# Substitutions in a nanobody designed against a winged helix regulator

The target was a winged helix family transcriptional regulator from Actinomycetes, possibly a single domain of that protein.

Target sequence: MIKVQEISIDPSTRRAWRAGEEITLSRKEFDLVHALITRAGDIVTRDELMREVWHTSFWTSSKTIDVHLGWVRRKLGDDSRRPHLITTIRGKGLRFEKSSPAA

Starting nanobody, numbered sequentially rather than by an antibody scheme: QVQLQESGGGLVQAGGSLRLSCAASRSDFRIVLANWYRQPPGMQRELVATIDDSGVTEYADSVKGRFTISRDRARNTVYLQMNSLKPEDTGVYYCNALLYDYAEDDPDLYWGQGTQVTVSS

This is the structural model for those sequences.
Amino acid sequence: MIKVQEISIDPSTRRAWRAGEEITLSRKEFDLVHALITRAGDIVTRDELMREVWHTSFWTSSKTIDVHLGWVRRKLGDDSRRPHLITTIRGKGLRFEKSSPAA
Amino acid sequence: QVQLQESGGGLVQAGGSLRLSCAASRSDFRIVLANWYRQPPGMQRELVATIDDSGVTEYADSVKGRFTISRDRARNTVYLQMNSLKPEDTGVYYCNALLYDYAEDDPDLYWGQGTQVTVSS
């Protein structure tokens, strides 16, 4: 069981919760969240995500990641304009935030 | 089992045209995002064109104005119209698509087997 902010996941059962309520993630959505949340606070590069989630060693576009990120944000309740869970770090990658930004 | 099938490659003289097709083998899958990649001889695979579910397109600078990506939703097919072909366009062209499986609700990324395009001087 891994918990960061209001999000919990169980990699052994591939189940996920938002504030105690179970949510359904597709396989790749789960794998994307898993790769980020296990490294909460750290930047995970787009190359690492494509390799780990989609098992590919060649790519020139991250649109696959961006499509899934949009779906994930919706399911996690993360605002794409001002996210509190998953931040895009321009030119570097994605980061699952350890804590919500202060008001 | 769903597959992506490319067709339309071949040998063409410089300045000629080809139209590549990429079809999803099953109608219960929807193309959410489609890409054409190419691998020139002895080089890495590179992105050529992208079309998303909204129909928004993007192109590599090297092909802008000469290549057009499009889709036919009824035939579950994506096309790459290649005009004004140059010897530098020679390579294996691969279809790559994010397919949404309505039955399983489990979208995933699929690759075609590739189709050879050879542009002679």
């Amino acid at each position: 069981m891994i918990k960061v902010q209001e999000i919990s996941i169980d990699p052994s059962t591939r189940r996920a919760w938002r504030a105690g309520e179970e949510i359904t993630l597709s396989r790749k959505e789960f794998d994307l969240v898993h790769a980020l949340i296990t490294r909460a606070g750290d930047i995970v590069t787009r190359d690492e995500l494509m390799r780990e989630v989609w098992h590919t060693s060649f790519w020139t576009s991250s649109k696959t990641i961006d499509v899934h990120l949009g779906w994930v944000r919706r399911k996690l309740g993360d605002d794409s304009r001002r996210p509190h869970l998953i931040t895009t770090i321009r030119g570097k990658g994605l980061r699952f935030e350890k804590s919500s930004p202060a008001a | 089992q769903v597959q992506l099938q490319e067709s339309g490659g071949g040998l063409v003289q410089a300045g000629g045209s080809l139209r590549l097709s990429c079809a999803a083998s099953r109608s219960d899958f929807r193309i959410v995002l489609a890409n054409w990649y190419r691998q020139p001889p002895g080089m890495q695979r590179e992105l050529v064109a992208t079309i998303d579910d909204s129909g928004v397109t993007e192109y590599a600078d090297s092909v802008k104005g000469r290549f057009t990506i499009s889709r036919d939703r009824a035939r579950n097919t994506v096309y790459l119209q290649m005009n004004s072909l140059k010897p530098e366009d020679t390579g294996v062209y691969y279809c790559n698509a994010l397919l949404y499986d309505y039955a399983e609700d489990d979208p995933d990324l699929y690759w075609g087997q590739g189709t050879q395009v050879t542009v002679s001087s």

All structures were computer models, and all effects on binding were predicted from them rather than measured.

## Round 1: L98N and L109M

With L98N and L109M, the nanobody was probably a far weaker binder than the starting sequence, which remained the working design. In CDR3, Leu98 had rested against the target's Val67, His68 and Trp71, and Leu109 against its Trp54 and Thr64. The variant could not be placed reliably on the target. Polar asparagine seemed ill suited to a largely hydrophobic patch, but its effect could not be separated from that of the methionine.

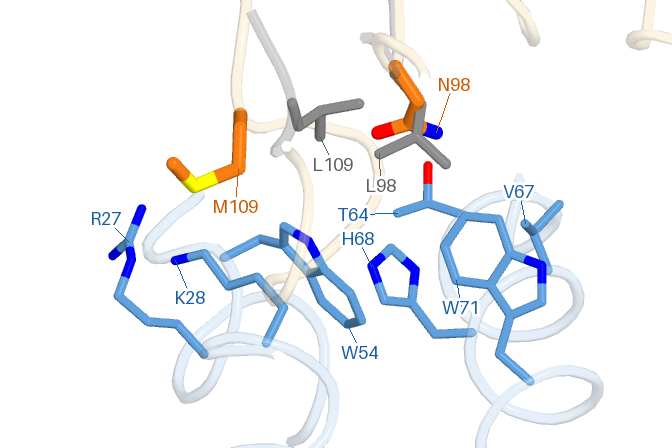
L98N and L109M overlaid on the earlier pose near target Trp54, Thr64, Val67, His68 and Trp71, with old side chains in gray, new ones in orange and target residues in blue. In every panel, a dashed line is a polar contact in that particular model; only those that persist from model to model count as bonds in the text.

## Round 2: V32M

The nanobody bearing V32M was predicted to engage the target much less tightly than the working design, and was discarded. Val32, in CDR1, had lain against the target's Trp71, whereas the methionine variant had no dependable binding mode. Since both side chains are hydrophobic, the difficulty may have been methionine's greater length and flexibility.

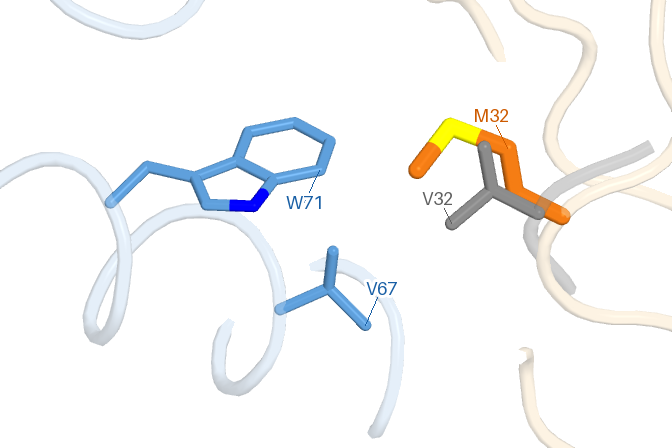
V32M beside target Val67 and Trp71.

## Round 3: L98D

After L98D, the modelled hold on the target was far looser, so the working design stood. No trustworthy complex replaced the one in which Leu98 covered the target's Val67, His68 and Trp71. This substitution isolated position 98, and suggested that losing hydrophobic surface there while burying a carboxylate was costly.

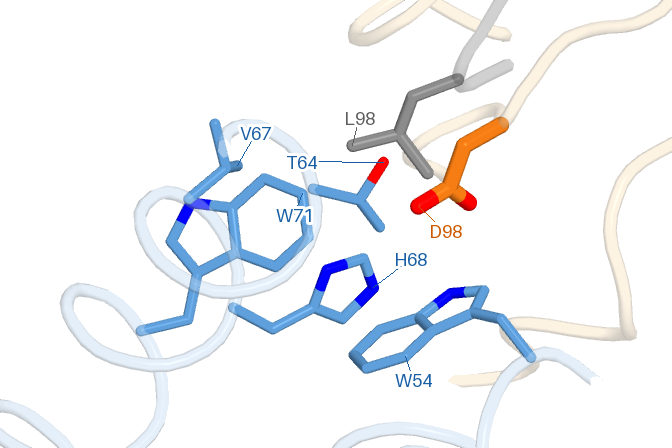
L98D among target Trp54, Thr64, Val67, His68 and Trp71.

## Round 4: D105E

After D105E, the predicted affinity was higher, and this variant became the working design. The substitution lengthened a CDR3 side chain by one methylene group while preserving its negative charge. Aspartate and glutamate alike only grazed the target's Ser26, so the contacts did not explain the gain.

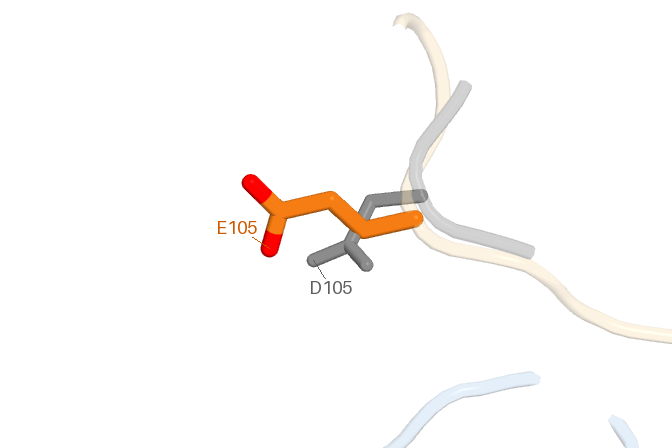
D105E, with no target residue near enough to be drawn.

## Round 5: L98K and D106E

For the variant with L98K and D106E, binding was expected to be much weaker than the working design's, and neither substitution was kept. Leu98 had occupied the target's hydrophobic patch, while Asp106 in CDR3 had leaned on the target's Arg27 and hydrogen-bonded to its backbone. The new complex was too uncertain to interpret. Lysine may have brought charge into the patch, glutamate may have overshot the hydrogen bond, or both.

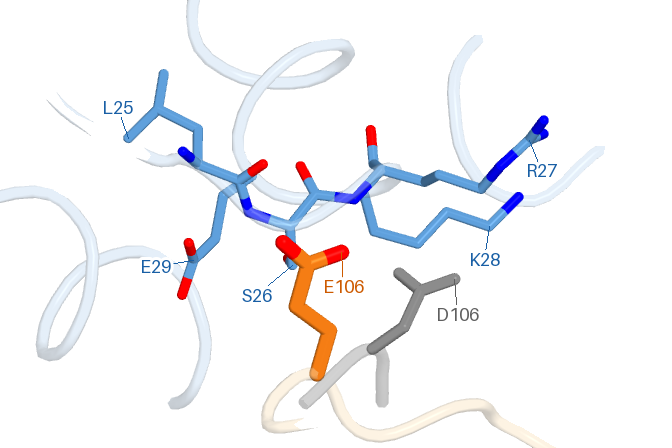
D106E overlaid on the earlier pose near target Ser26, Arg27 and Lys28.

## Round 6: L33Y

Compared with the working design, the L33Y variant was probably the weaker binder, and it was set aside. Leu33, in CDR1, had touched the target's Lys63 and Thr64. Tyrosine kept these contacts, reached Val67 and formed a hydrogen bond to the Thr64 backbone. Elsewhere, however, the nanobody's Leu47 lost contact with the target's Ser61, and its Glu58 lost a salt bridge to Lys63. In this background, those losses may have outweighed the local gains.

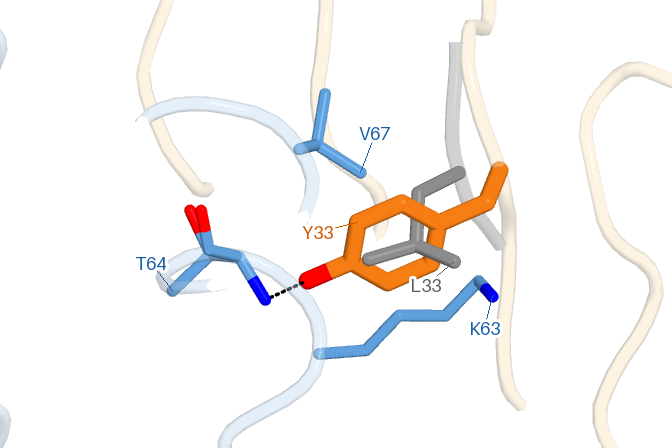
L33Y beside target Lys63, Thr64 and Val67.

## Round 7: P107H

The nanobody bearing P107H was predicted to engage the target far less tightly, leaving the working design unchanged. Pro107, in CDR3, had sat against the target's Trp71, but with histidine the orientation of the nanobody became uncertain. The larger, more polar imidazole may have fitted poorly beside the tryptophan ring.

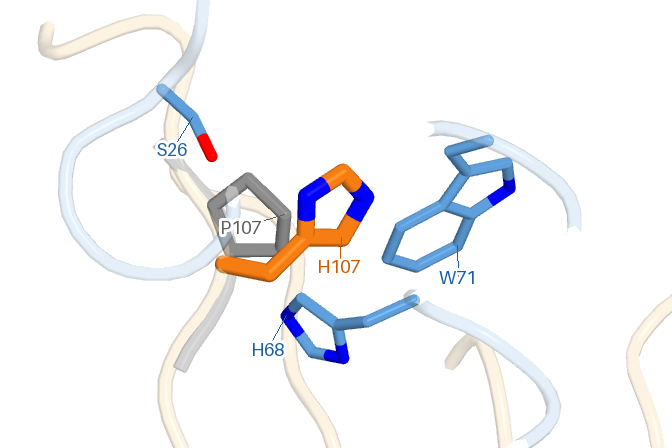
P107H near target Ser26, His68 and Trp71.

## Round 8: L109S

After L109S, the computed hold on the target was much looser than the working design's, and the substitution was dropped. Leu109 had nestled against the target's Trp54 and Thr64, whereas serine made no persistent contact. The nanobody's neighbouring Asp108 also lost its packing and salt bridge with the target's Lys28. A bulky hydrophobic residue at 109 thus appeared to anchor this stretch of CDR3.

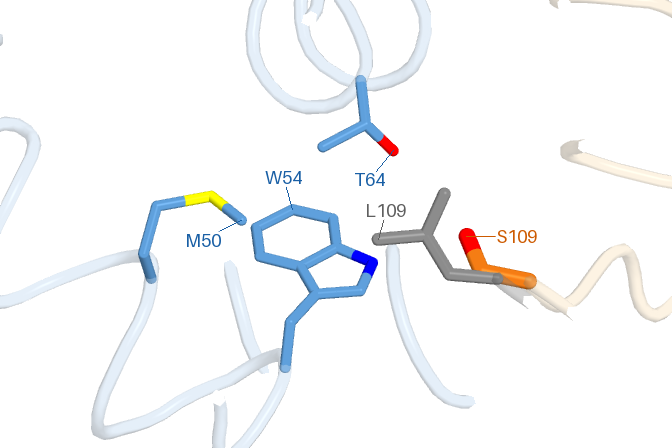
L109S near target Met50, Trp54 and Thr64.

## Round 9: L98P

After L98P, the predicted affinity was far lower, and the working design was retained. No credible arrangement of the two proteins emerged. Although nonpolar, proline probably could not match leucine's reach across the target's Val67, His68 and Trp71, and it may also have distorted the backbone at the base of CDR3.

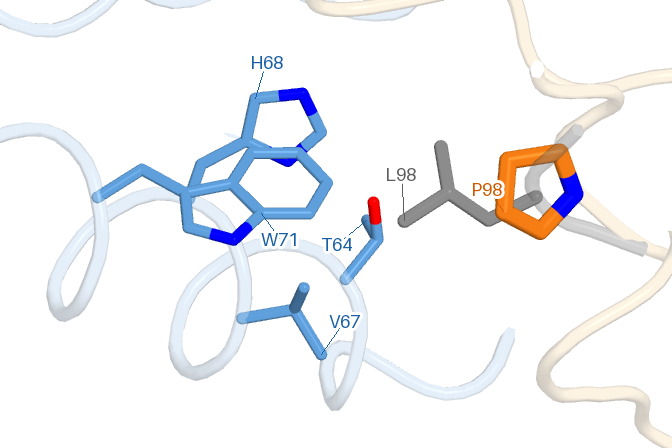
L98P overlaid on the earlier pose near target Thr64, Val67, His68 and Trp71.

## Round 10: T50W

For the T50W variant, binding was expected to be weaker than the working design's, so it was not pursued. Thr50, in CDR2, had only brushed the target's Lys63. Tryptophan lay fully against that lysine, but the salt bridge from the nanobody's Glu58 to Lys63 disappeared. The large ring may have crowded the site without compensating for the lost ion pair.

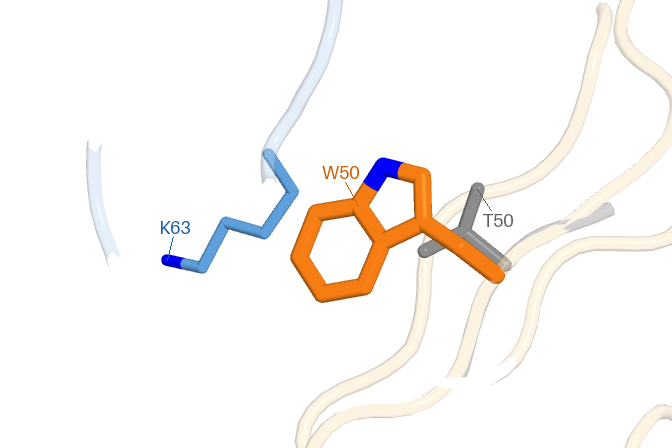
T50W beside target Lys63.

## Round 11: N35Q

Relative to the working design, the N35Q variant was probably the stronger binder, and it took over that role. Asn35, in CDR1, had made only marginal contact with the target's Ser61, whereas glutamine hydrogen-bonded to it. The extra methylene plausibly brought the amide within reach. The gain came even though the nanobody's Asp108 no longer packed against the target's Lys28.

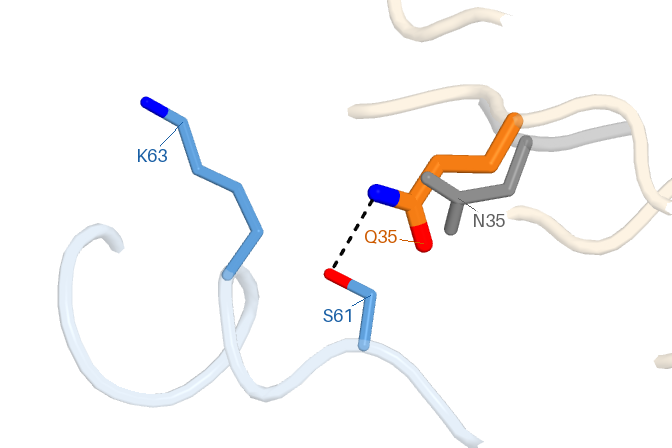
N35Q near target Ser61 and Lys63.

## Round 12: L98A and D106S

The nanobody bearing L98A and D106S was predicted to engage the target much less tightly than the working design, and was rejected. Its position on the target was poorly defined. Alanine removed most of the side chain that had covered the target's Val67, His68 and Trp71. Serine removed the charge with which Asp106, in this background, had formed a salt bridge to the target's Arg27 alongside its backbone hydrogen bond. Either loss could have been responsible.

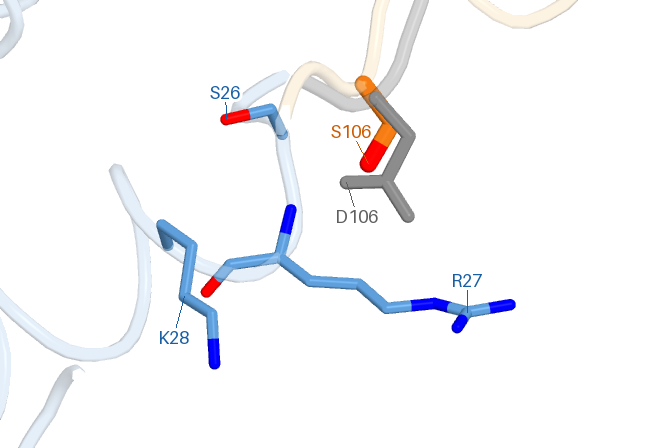
D106S overlaid on the earlier pose near target Ser26, Arg27 and Lys28.

## Round 13: Y100L and P107K

After Y100L and P107K, the modelled hold on the target was far looser, and the working design stayed as it was. In CDR3, Tyr100 had made no consistent target contact, while Pro107 had met the target's Trp71. The variant yielded no reliable complex. A long, charged lysine at 107 may have fitted badly, as histidine apparently had, but a contribution from Y100L could not be excluded.

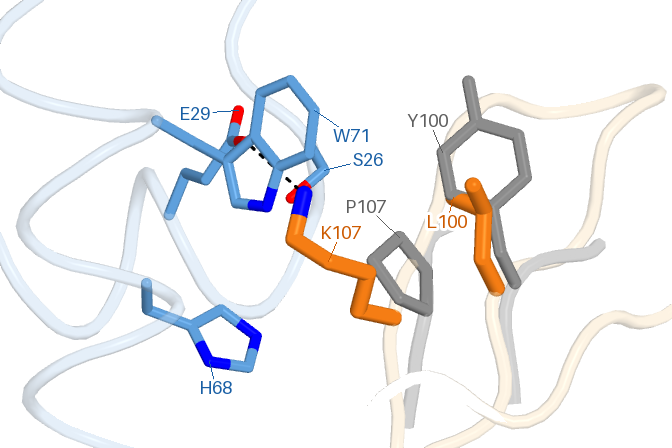
Y100L and P107K near target Ser26, Glu29, His68 and Trp71.

## Round 14: L33Y and L109I

After L33Y and L109I, the predicted affinity was higher, and both were carried into the working design. Tyr33 again extended leucine's contacts with the target's Lys63 and Thr64 to Val67 and hydrogen-bonded to the Thr64 backbone. Ile109 preserved leucine's contacts with the target's Trp54 and Thr64. The nanobody's Thr50 and Asp108 settled against the target's Lys63 and Lys28, respectively, although its Glu58 again lost the salt bridge to Lys63.

L33Y alone had been unfavourable in round 6, before Gln35 was present. The reversal could therefore have reflected Ile109, Gln35 or their interplay with the tyrosine, and no single substitution could be credited.

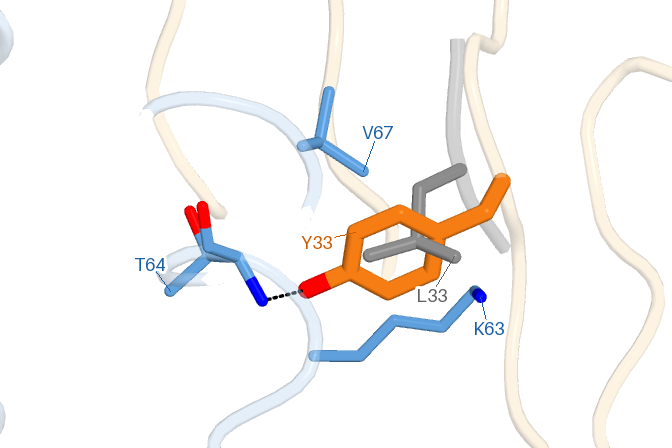
L33Y against target Lys63, Thr64 and Val67.

## Round 15: Y33S and P107S

For the variant with Y33S and P107S, binding was expected to be much weaker than the working design's, and both substitutions were discarded. Tyr33 had spanned the target's Lys63, Thr64 and Val67, and Pro107 had adjoined its Trp71. With serine at both sites, no convincing binding mode remained. The small polar side chains presumably covered less of this helix, though their separate effects were unresolved.

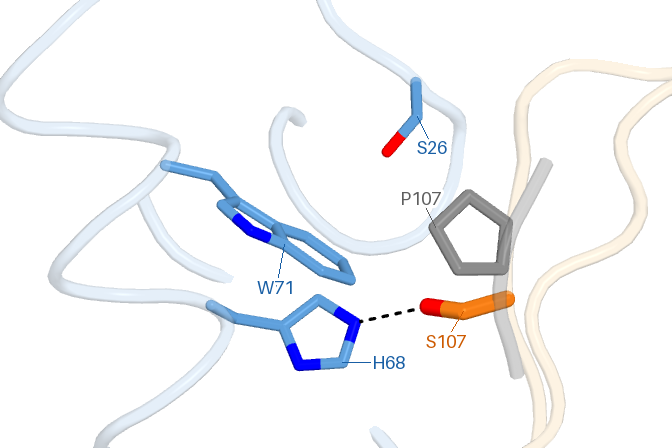
P107S near target Ser26, His68 and Trp71.

## Round 16: P107A

The P107A variant was probably about as good a binder as the working design, which kept its proline. Alanine maintained the contact with the target's Trp71. The nanobody's Asp106 gave up its salt bridge to the target's Arg27, but gained packing and a hydrogen bond with Ser26 and a hydrogen bond to the Lys28 backbone. Meanwhile, the nanobody's Leu98 lost contact with Trp71. These shifts apparently balanced, suggesting that position 107 needed a small nonpolar residue rather than proline specifically.

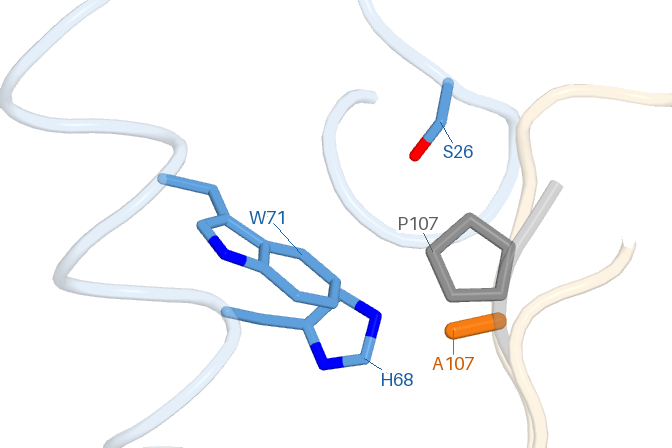
P107A near target Ser26, His68 and Trp71.

## Round 17: V32A

The nanobody bearing V32A was predicted to engage the target far less tightly than the working design, so valine was kept. Val32 had abutted the target's Trp71, and the alanine variant could not be positioned with any certainty. Together with V32M, this suggested a close size requirement, with alanine too short to fill the space and methionine too long.

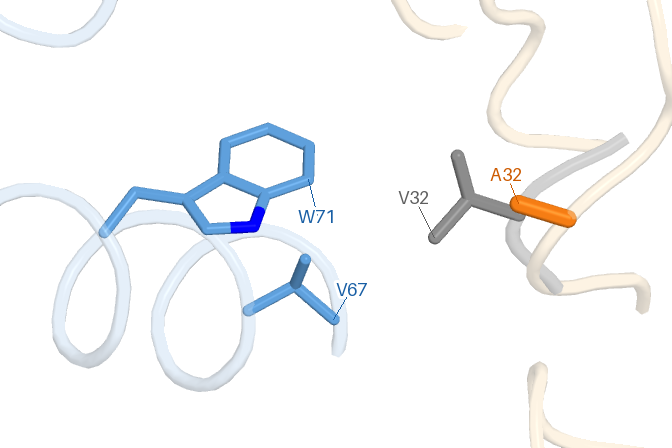
V32A overlaid on the earlier pose near target Val67 and Trp71.

## Round 18: E104D

After E104D, the computed hold on the target was about as tight as the working design's, and the substitution was not adopted. Neither glutamate nor aspartate at this CDR3 position made lasting contact with the target, so shortening the side chain while conserving its charge presumably mattered little.

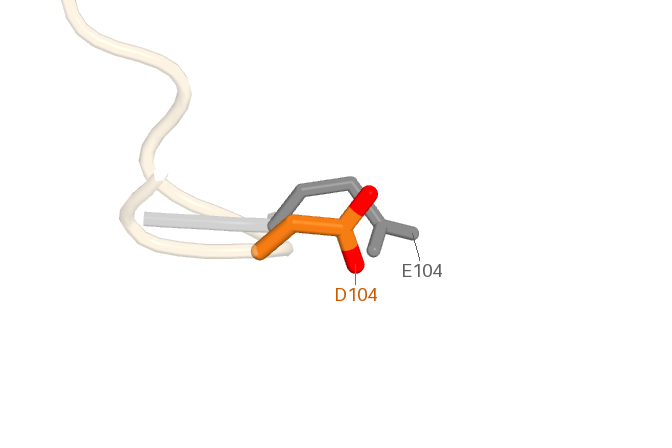
E104D, with no target residue near enough to be drawn.

## The final design and the target's preferences

The best design overall came from round 14 and carried L33Y, N35Q, D105E and L109I. It was predicted to bind far more strongly than the starting nanobody, and its interface was modelled with confidence.

Final sequence: QVQLQESGGGLVQAGGSLRLSCAASRSDFRIVYAQWYRQPPGMQRELVATIDDSGVTEYADSVKGRFTISRDRARNTVYLQMNSLKPEDTGVYYCNALLYDYAEEDPDIYWGQGTQVTVSS

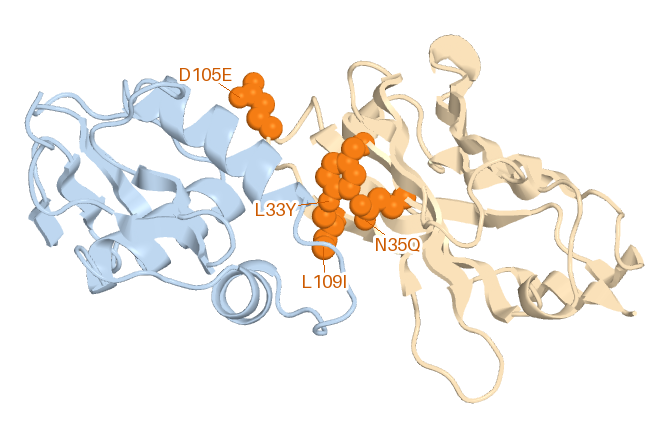
The final complex, with the target in pale blue, the nanobody in pale orange and side chains differing from the start as orange spheres.

The predictions favoured closely fitted nonpolar coverage of the target helix bearing Val67, His68 and Trp71. Trp71 was surrounded by the nanobody's Val32, Leu98, Tyr100 and Pro107. Valine was preferred at 32, leucine at 98, and proline or alanine at 107. The target's Trp54 and Thr64 called for a branched hydrophobic residue at 109, while tyrosine at 33 was favoured only in the company of Gln35 and Ile109.

Polar contacts flanked this core. The nanobody's Asp106 and Asp108 complemented the target's Arg27 and Lys28, although neither was varied alone, and glutamine at 35 reached the target's Ser61. Glutamate was preferred at 105 for no evident structural reason. The framework residues Tyr37, Gln44, Arg45 and Trp111, all untested, lay along the target loop from Phe58 to Ser61.

The predictions argued against charge or proline at 98, a longer or shorter side chain at 32, histidine at 107, serine at 109 and tryptophan at 50. On the whole, they favoured preserving the hydrophobic core and making modest adjustments to reach and shape around it.